Interviewer: Which surface of the target does this nanobody cover?

Designer: A patch of helices and neighbouring loops, plus one strand residue, on a PTS EIIA type-4 domain-containing protein from Solobacterium.

Interviewer: The target sequence is MIPILIATHGGLAKAYFETAELLAGSITDVYTIGLYHEDSVDEFANSIEKIITDNEHLLIFVDILGGSPCISVAKNIKKGLDCECIVGINLPLFLEALTSRGSLQSARQLKEIILEFKDESILDLKKL

The starting nanobody is DVQLVESGGGLVQAGGSLRLSCAASGFTSGIYLMYWGRQAPGKGREWVSGIESIAGGTAYASSVKGRFTISRDNAKNTLYLQMNNLKPEDTALYYCVKDFLDLDDDDDDFDAYEYWGQGTQVTVSS

This is the structural model for those sequences.
């Protein structure tokens, strides 16, 4: 099972996990971490590093480009740690990751599938 | 190429205020995170406050929340820390750090850099 980490500001990561459990039932091999106002960015980055090192084939979602979660993951990748990261998350993308990961061998394969799906995940209702 | 220079430290009485500056030079525009840390004599480094380039999101350690305010002036390429109601336990060497992402790398990849200032001393007398 390809593990997934959601790393965001505030409670957003936990909300994605809880909402996915509401819709799809019990979920395993998913980690969430949120950065709050009083949290040290250095300690946040170290926590991400531990999750990366403890989990082979980790796929990471971060909330926004250039936010602390994004930069924290980028630093670990440049240290040579092996993981894949998608910048940006919505509920359809996360649900697609959960349904597709069981049939795949690597986080890279899963990332590619999710990125191919992204244009179908946010639509103009009036153009359907 | 990037240099970070802190200033504004000094000796102040408890309850007083100081404003620290971190001037960045050699800087290109991009995605970055900047923060203030501090180190008291004989103690480890403590993260104090940070600010993101995107949306200006700010964060504070619980020990300084409500007393310190981080801000930046993009035109001057300068990070500030306004420190109010200073306490003797705030005595430390204060330094700024910048994490920078370079998205225009030729390697079809990104680079990440971490820059450190030398620090400015803040001493709060009782």
């Amino acid at each position: 099972m390809i593990p997934i980490l959601i790393a965001t500001h505030g409670g957003l990561a936990k909300a994605y996990f809880e909402t996915a459990e509401l819709l799809a039932g019990s979920i395993t091999d998913v980690y969430t971490i949120g950065l709050y106002h009083e949290d040290s960015v250095d300690e946040f980055a170290n926590s991400i590093e531990k999750i990366i090192t403890d989990n082979e084939h980790l796929l990471i979602f971060v909330d926004i480009l250039g936010g602390s979660p994004c930069i924290s993951v980028a630093k670990n990748i440049k240290k040579g740690l092996d993981c894949e990261c998608i910048v940006g998350i919505n509920l359809p993308l996360f649900l697609e990751a959960l349904t597709s990961r069981g049939s795949l061998q690597s986080a890279r394969q899963l990332k590619e599938i999710i990125l191919e799906f992204k244009d179908e995940s946010i639509l103009d209702l009036k153009k359907l | 190429d990037v240099q970070l220079v802190e200033s504004g430290g000094g000796l102040v009485q408890a309850g007083g205020s100081l404003r620290l500056s971190c001037a960045a030079s050699g800087f290109t525009s991009g995605i970055y995170l900047m923060y203030w840390g501090r180190q008291a004599p004989g103690k480890g480094r403590e993260w104090v406050s940070g600010i993101e380039s995107i949306a200006g999101g700010t964060a504070y350690a619980s020990s300084v929340k409500g007393r310190f305010t981080i801000s930046r002036d993009n035109a001057k390429n300068t990070l500030y820390l306004q420190m109010n109601n200073l306490k003797p336990e705030d005595t430390a060497l204060y330094y700024c750090v910048k994490d920078f992402l370079d998205l225009d790398d030729d390697d079809d990849d990104f680079d990440a850099y971490e820059y450190w200032g030398q620090g400015t001393q803040v001493t709060v007398s009782s």

Designer: Numbering is sequential along each chain, not by an antibody scheme. Every structure and outcome here is computed, not measured in an assay. Each variant is compared with the reference, the best design so far.

Interviewer: In the binder's CDR1, isoleucine 31 rests against target Leu65 and Gly66. Does changing it to tyrosine weaken binding?

Designer: It is predicted to strengthen it, and this becomes the reference. Tyr31 meets the same residues, and its broad ring may cover that loop better.

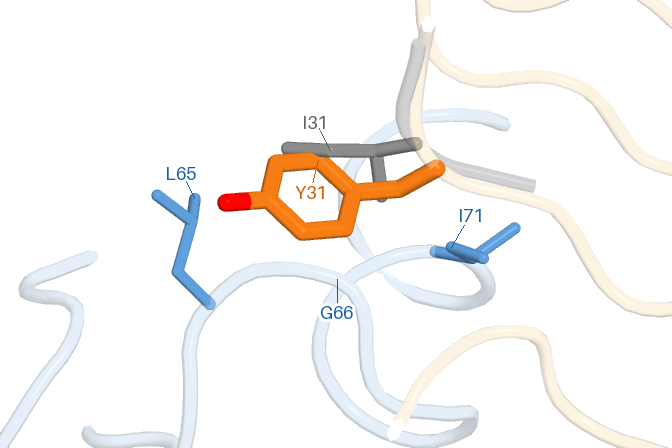
Isoleucine 31 to tyrosine beside Leu65, Gly66 and Ile71, with the old side chain gray, the new orange and target residues blue. Only one of the repeated predictions is pictured each time, with dashes for its possible hydrogen bonds; the text follows the consensus of the predictions, so the two can differ.

Interviewer: Neighbouring tyrosine 32 only grazes target Ile71. What happens with glutamine?

Designer: Predicted binding decreases, so Tyr32 stays. Glutamine grazes Ile71 too, and contacts elsewhere shift both ways, leaving no clear explanation.

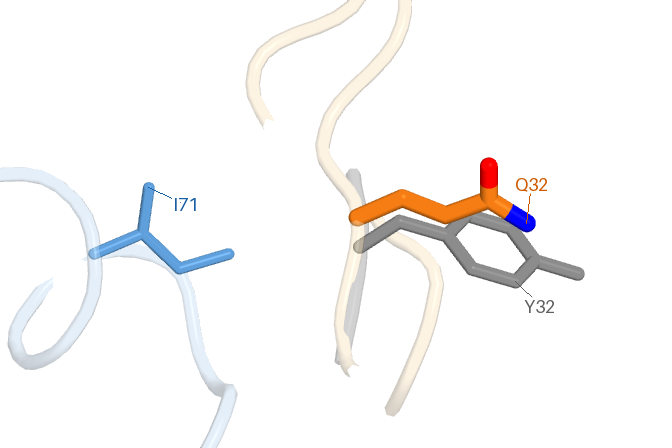
Tyrosine 32 to glutamine near target Ile71.

Interviewer: In CDR2, serine 53 brushes target Gly66 and isoleucine 54 lies against it. Judge serine 53 to threonine with isoleucine 54 to arginine: does binding drop?

Designer: Yes, steeply in the prediction, with no reliable placement of the binder. Long, charged arginine may fit this uncharged loop poorly, but either change could be responsible.

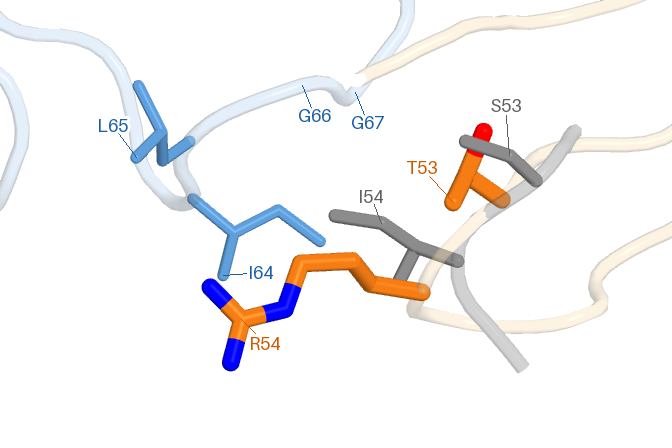
Serine 53 to threonine and isoleucine 54 to arginine by target Ile64 through Gly67.

Interviewer: CDR2's glutamate 52 hydrogen-bonds to target His9 and Ser68, while CDR3's aspartate 111 forms a salt bridge with target Lys78. Is glutamate 52 to serine with aspartate 111 to glutamate weaker or stronger?

Designer: Much weaker, most likely, and the modelled docking is uncertain. Position 111 keeps its charge, so I suspect the shortening at 52, though this pair cannot establish that.

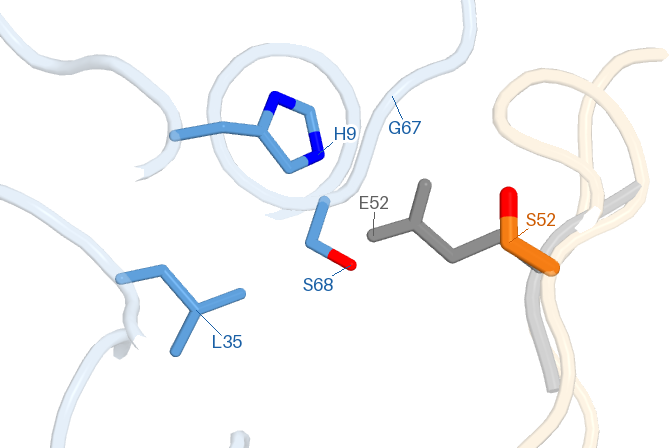
Glutamate 52 to serine, overlaid on the reference pose, near target His9, Gly67 and Ser68.

Interviewer: CDR3's aspartate 99 forms a salt bridge with target Lys75. Would aspartate 99 to lysine, with glutamate 52 to histidine, outcompete the reference?

Designer: It is expected to lose badly, and no dependable complex emerges. Lysine could repel Lys75, and histidine may not reproduce glutamate's bonds.

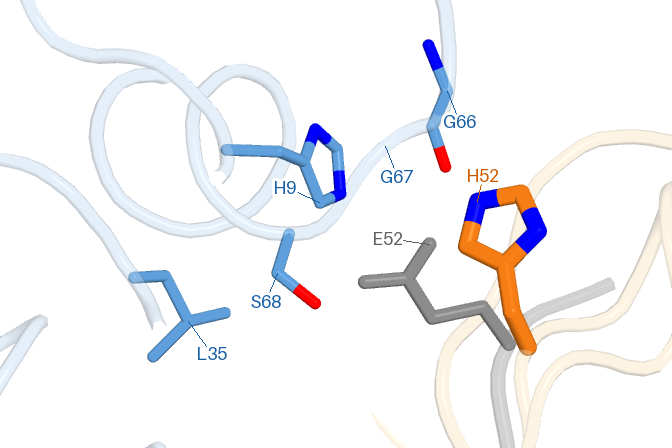
Glutamate 52 to histidine, overlaid on the reference pose, near target His9, Gly67 and Ser68.

Interviewer: Verdict on glutamate 52 to serine alone, at that His9 and Ser68 site?

Designer: Strongly detrimental in the model, again without a trustworthy pose. This change is enough by itself, probably because serine lacks the reach and charge to engage both target residues.

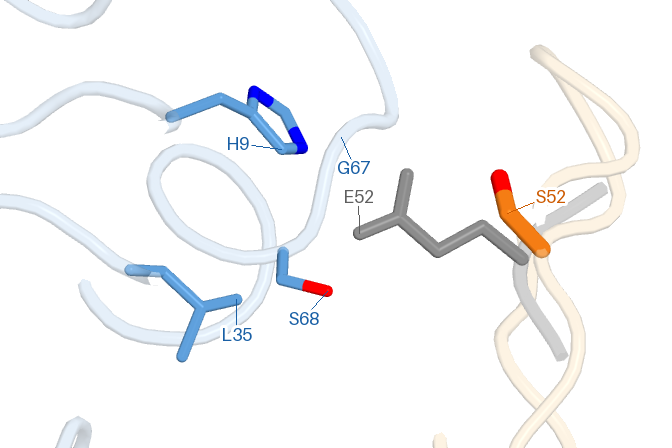
Glutamate 52 to serine alone, overlaid on the reference pose, near target His9 and Ser68.

Interviewer: CDR3's alanine 112 sits against target Ala74, Lys75 and Lys78. Does changing it to serine, with aspartate 99 to asparagine opposite Lys75, make a weaker binder?

Designer: Yes, predictably weaker according to the model, with the placement unresolved. A lost charge or a hydroxyl at a nonpolar contact could explain it.

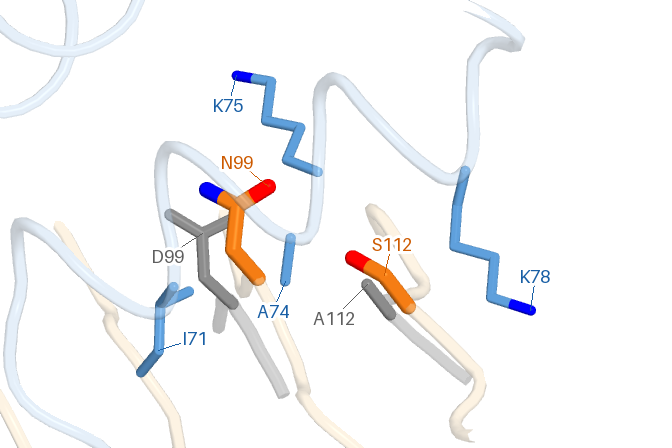
Aspartate 99 to asparagine and alanine 112 to serine by target Ala74, Lys75 and Lys78.

Interviewer: CDR3's phenylalanine 110 leans on target Ala74, Ile77 and Lys78, and its backbone bonds to Lys78. What happens with tryptophan?

Designer: Predicted binding stays put, so Phe110 remains. Tryptophan keeps those contacts, while binder Asp109 loses its salt bridge to Lys78. Either ring seems to suffice.

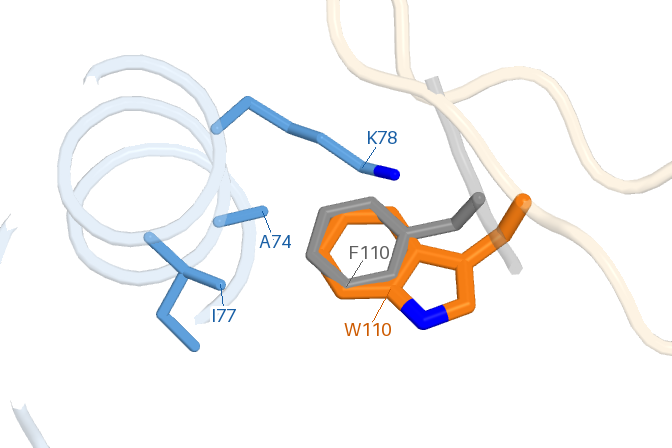
Phenylalanine 110 to tryptophan against target Ala74, Ile77 and Lys78.

Interviewer: CDR1's leucine 33 touches target Val41. Judge leucine 33 to valine with alanine 112 to phenylalanine, over the Ala74 to Lys78 stretch: does binding drop?

Designer: No, it climbs in the prediction, and both changes enter the reference. Val33 meets target Ser68 and Ile71, while Phe112 keeps alanine's partners. Binder Tyr35 loses its hydrogen bond to target Asp42, but better nonpolar packing may compensate, since lysine's hydrocarbon stem can support a ring. Neither change earns the credit alone.

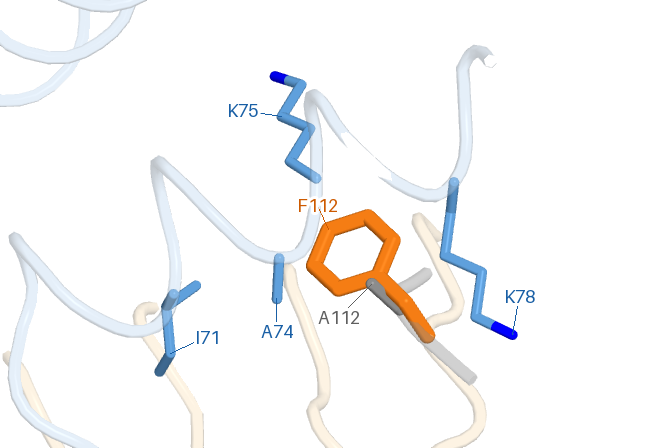
Alanine 112 to phenylalanine against target Ile71, Ala74, Lys75 and Lys78.

Interviewer: Tyrosine 31 covers target Leu65 and Gly66. Would phenylalanine bind more weakly or more strongly?

Designer: Probably neither; the predictions are roughly equal, and Tyr31 stays. The contacts persist, suggesting the ring matters more than the hydroxyl.

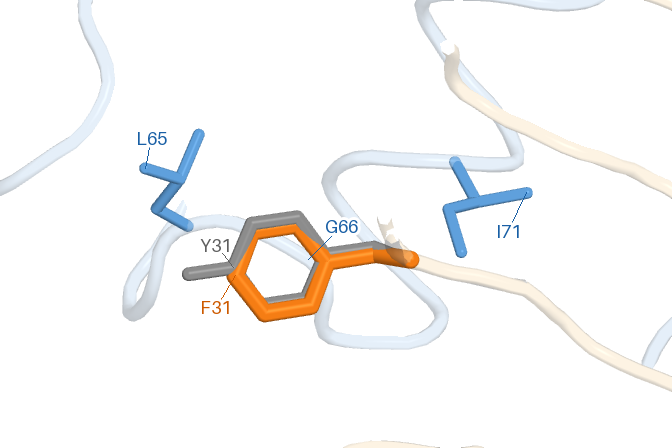
Tyrosine 31 to phenylalanine beside target Leu65, Gly66 and Ile71.

Interviewer: CDR3's leucine 103 skims target Leu65, and phenylalanine 112 covers Ala74, Lys75 and Lys78. Would leucine 103 to asparagine with phenylalanine 112 to serine outcompete the reference?

Designer: It is predicted to lose heavily, with no convincing pose. Both changes replace nonpolar surface with polar groups. Stripping the ring from the helix is a plausible cause, but is not isolated.

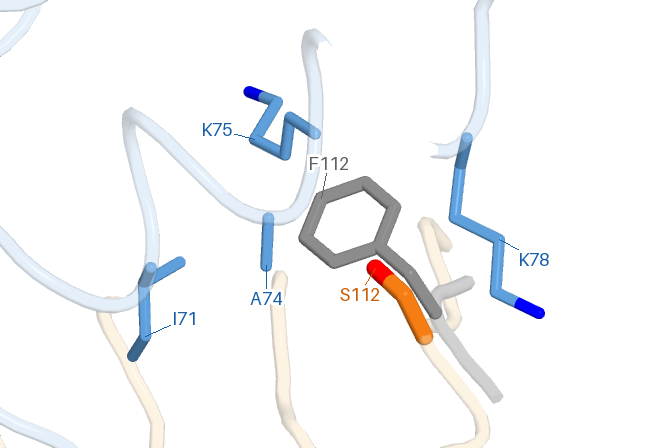
Phenylalanine 112 to serine by target Ile71, Ala74, Lys75 and Lys78.

Interviewer: CDR1's tyrosine 35 now hardly reaches target Asp42, and CDR3's glutamate 114 forms a salt bridge with target Lys75. Verdict on changing both to leucine?

Designer: Very detrimental, as computed, and the binder finds no settled position. Leucine offers neither charged partner a polar group, which may matter at either site.

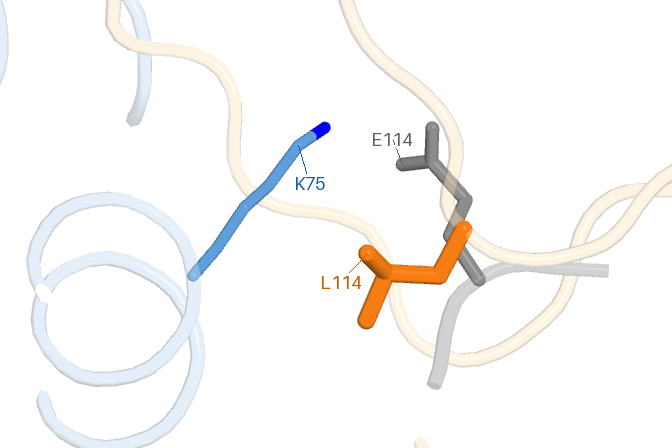
Glutamate 114 to leucine, overlaid on the reference pose, near target Lys75.

Interviewer: The backbone of CDR2's threonine 58 bonds to target His37, and aspartate 111 now only brushes target Lys78. Does changing both to glutamine weaken binding?

Designer: It is predicted to be equivalent, and the reference stands. Gln58 only grazes His37, and Gln111 has no lasting contact, so both original contacts appear dispensable.

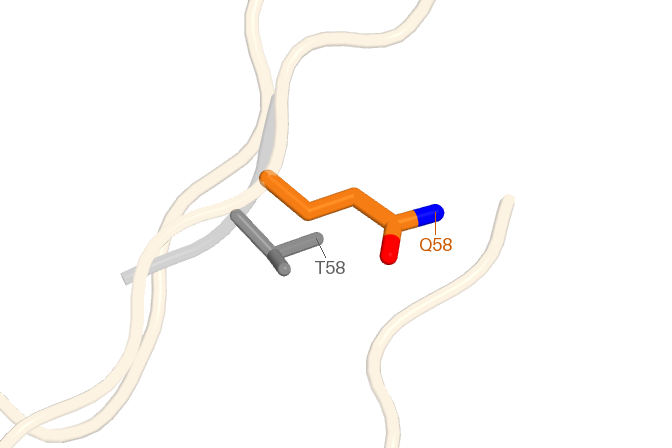
Threonine 58 to glutamine, with no target residue close enough to draw.

Interviewer: Back to tyrosine 32, at the edge of target Ile71. What happens with leucine?

Designer: Predicted binding falls sharply, although leucine makes the same glancing contact. Since glutamine also does worse, tyrosine may support the binder's own loops; the target contacts don't explain it.

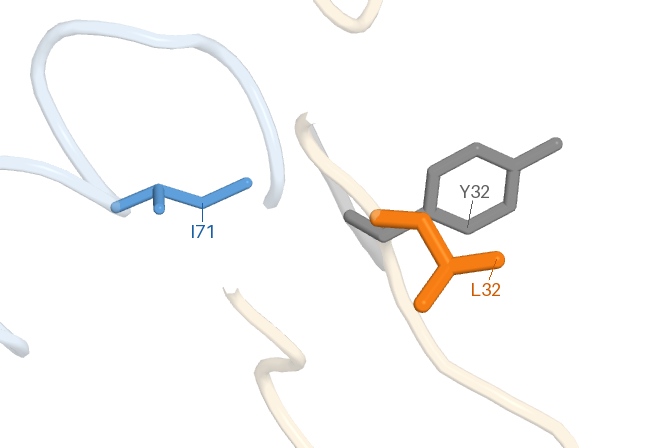
Tyrosine 32 to leucine near target Ile71.

Interviewer: Judge tyrosine at both threonine 58, by target His37, and phenylalanine 112, on the lysine-bearing helix: does binding drop?

Designer: No, it holds steady in the model, and neither is kept. Tyr58 retains the backbone bond. Tyr112 keeps Lys75 and Lys78 but leaves Ala74, and binder Asp99 loses its salt bridge. That bridge seems expendable here.

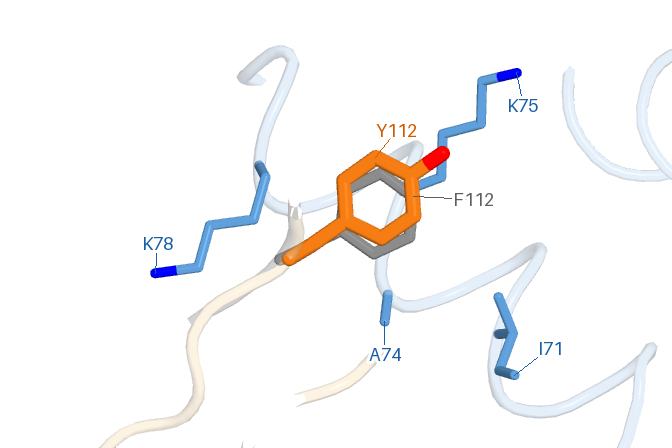
Phenylalanine 112 to tyrosine by target Ile71, Ala74, Lys75 and Lys78.

Interviewer: Isoleucine 54 rests on target Gly66 and Gly67, and aspartate 99 pairs with target Lys75. Is isoleucine 54 to valine with aspartate 99 to tyrosine weaker or stronger?

Designer: Stronger, the model suggests, and both join the reference. Val54 adds target Ile64. Tyr99 packs against target Val41, Asp42, Ile71 and Lys75, hydrogen-bonding to Asp42 and Lys75. Binder Tyr35 regains its Asp42 bond, while Glu114 loses its salt bridge. Spanning two helices may outweigh the lost charge pairs, though valine could contribute too.

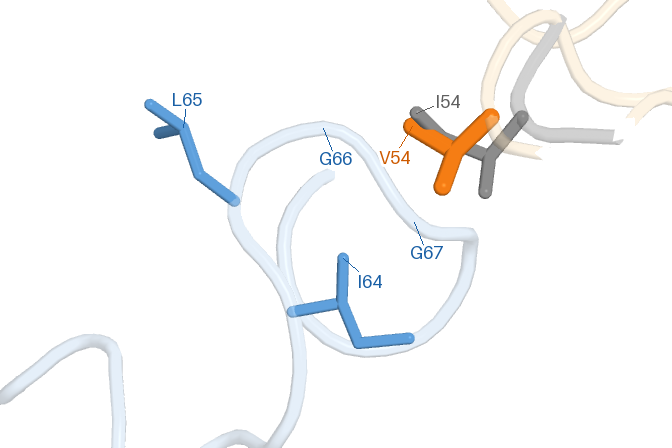
Isoleucine 54 to valine against target Ile64 through Gly67.

Interviewer: Glutamate 52 still bonds to target His9 and Ser68, with serine 53 brushing Gly66. Would histidine at both outcompete the reference?

Designer: No, it is expected to lose by far. His52 bonds to target Ser68 and the Asp39 backbone but leaves His9. His53 settles against the glycine loop, while binder Val54 loses both glycines. The new contacts apparently cannot replace the old arrangement.

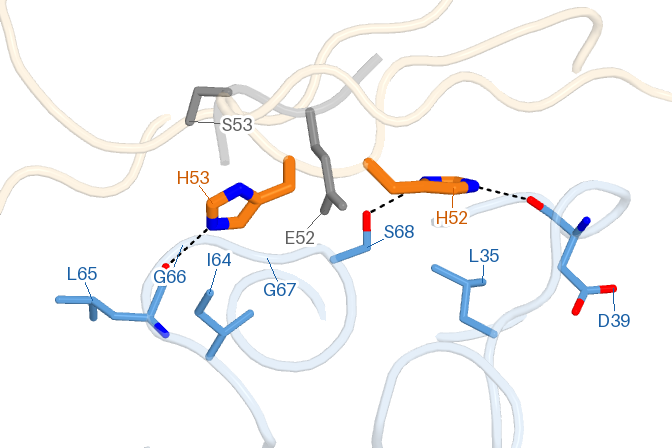
Glutamate 52 and serine 53 to histidine among target Leu35, Asp39 and Ile64 through Ser68.

Interviewer: Verdict on glutamate 52 to histidine with aspartate 111 to asparagine, at the fringe of target Lys78?

Designer: Strongly detrimental in the prediction. Asn111 makes no stable contact. His52 touches target Leu35, Ser40, Val41 and Ser68, but bonds to His9 only through its backbone. Every variant lacking Glu52 fares much worse, suggesting its carboxylate is what this site needs.

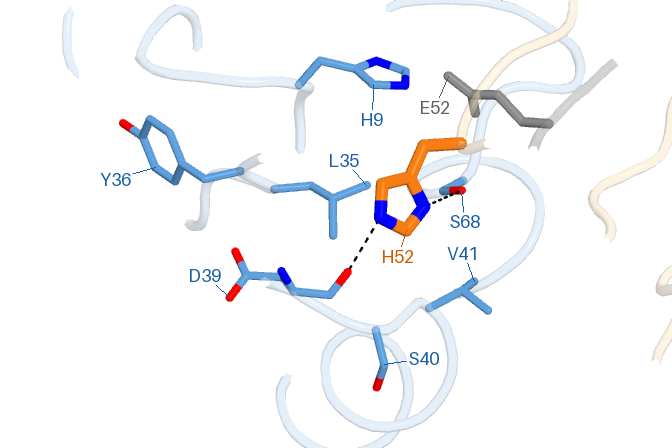
Glutamate 52 to histidine among target His9, Leu35, Asp39, Ser40, Val41 and Ser68.

Interviewer: Which design comes out best overall?

Designer: The one carrying Tyr31, Val33, Val54, Tyr99 and Phe112. It is predicted to bind far better than the start, with a confidently modelled interface.

Its sequence is DVQLVESGGGLVQAGGSLRLSCAASGFTSGYYVMYWGRQAPGKGREWVSGIESVAGGTAYASSVKGRFTISRDNAKNTLYLQMNNLKPEDTALYYCVKYFLDLDDDDDDFDFYEYWGQGTQVTVSS

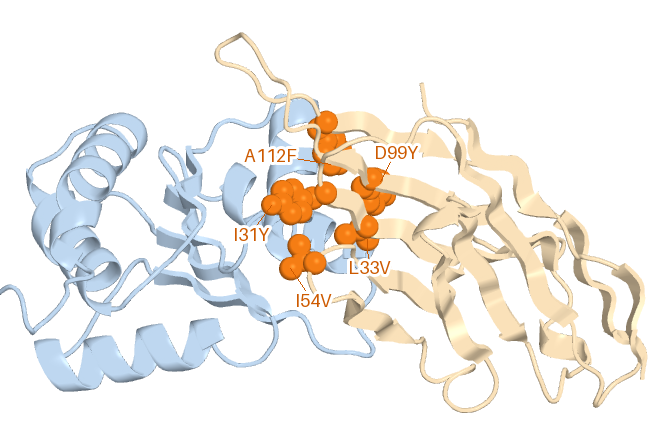
The final complex, with the target pale blue, the binder pale orange and side chains that differ from the start as orange spheres.

Interviewer: What does this target want from a binder?

Designer: The predictions favor glutamate at binder position 52, bonding to target His9 and Ser68, surrounded by nonpolar and aromatic packing. That means a ring at 31 over the target's Leu65 and Gly66, and rings at 110 and 112 along its Ala74 to Lys78 helix. Tyrosines at 35 and 99 supply hydrogen bonds to target Asp42, with small branched valines at 33 and 54, though support for these comes from paired changes. Positions 58 and 111 look tolerant, and several salt bridges appear replaceable.

The predictions argue against replacing binder Glu52 or Tyr32. Less certainly, they disfavor arginine at 54, lysine or asparagine at 99, serine at 112, and leucines at 35 and 114 together.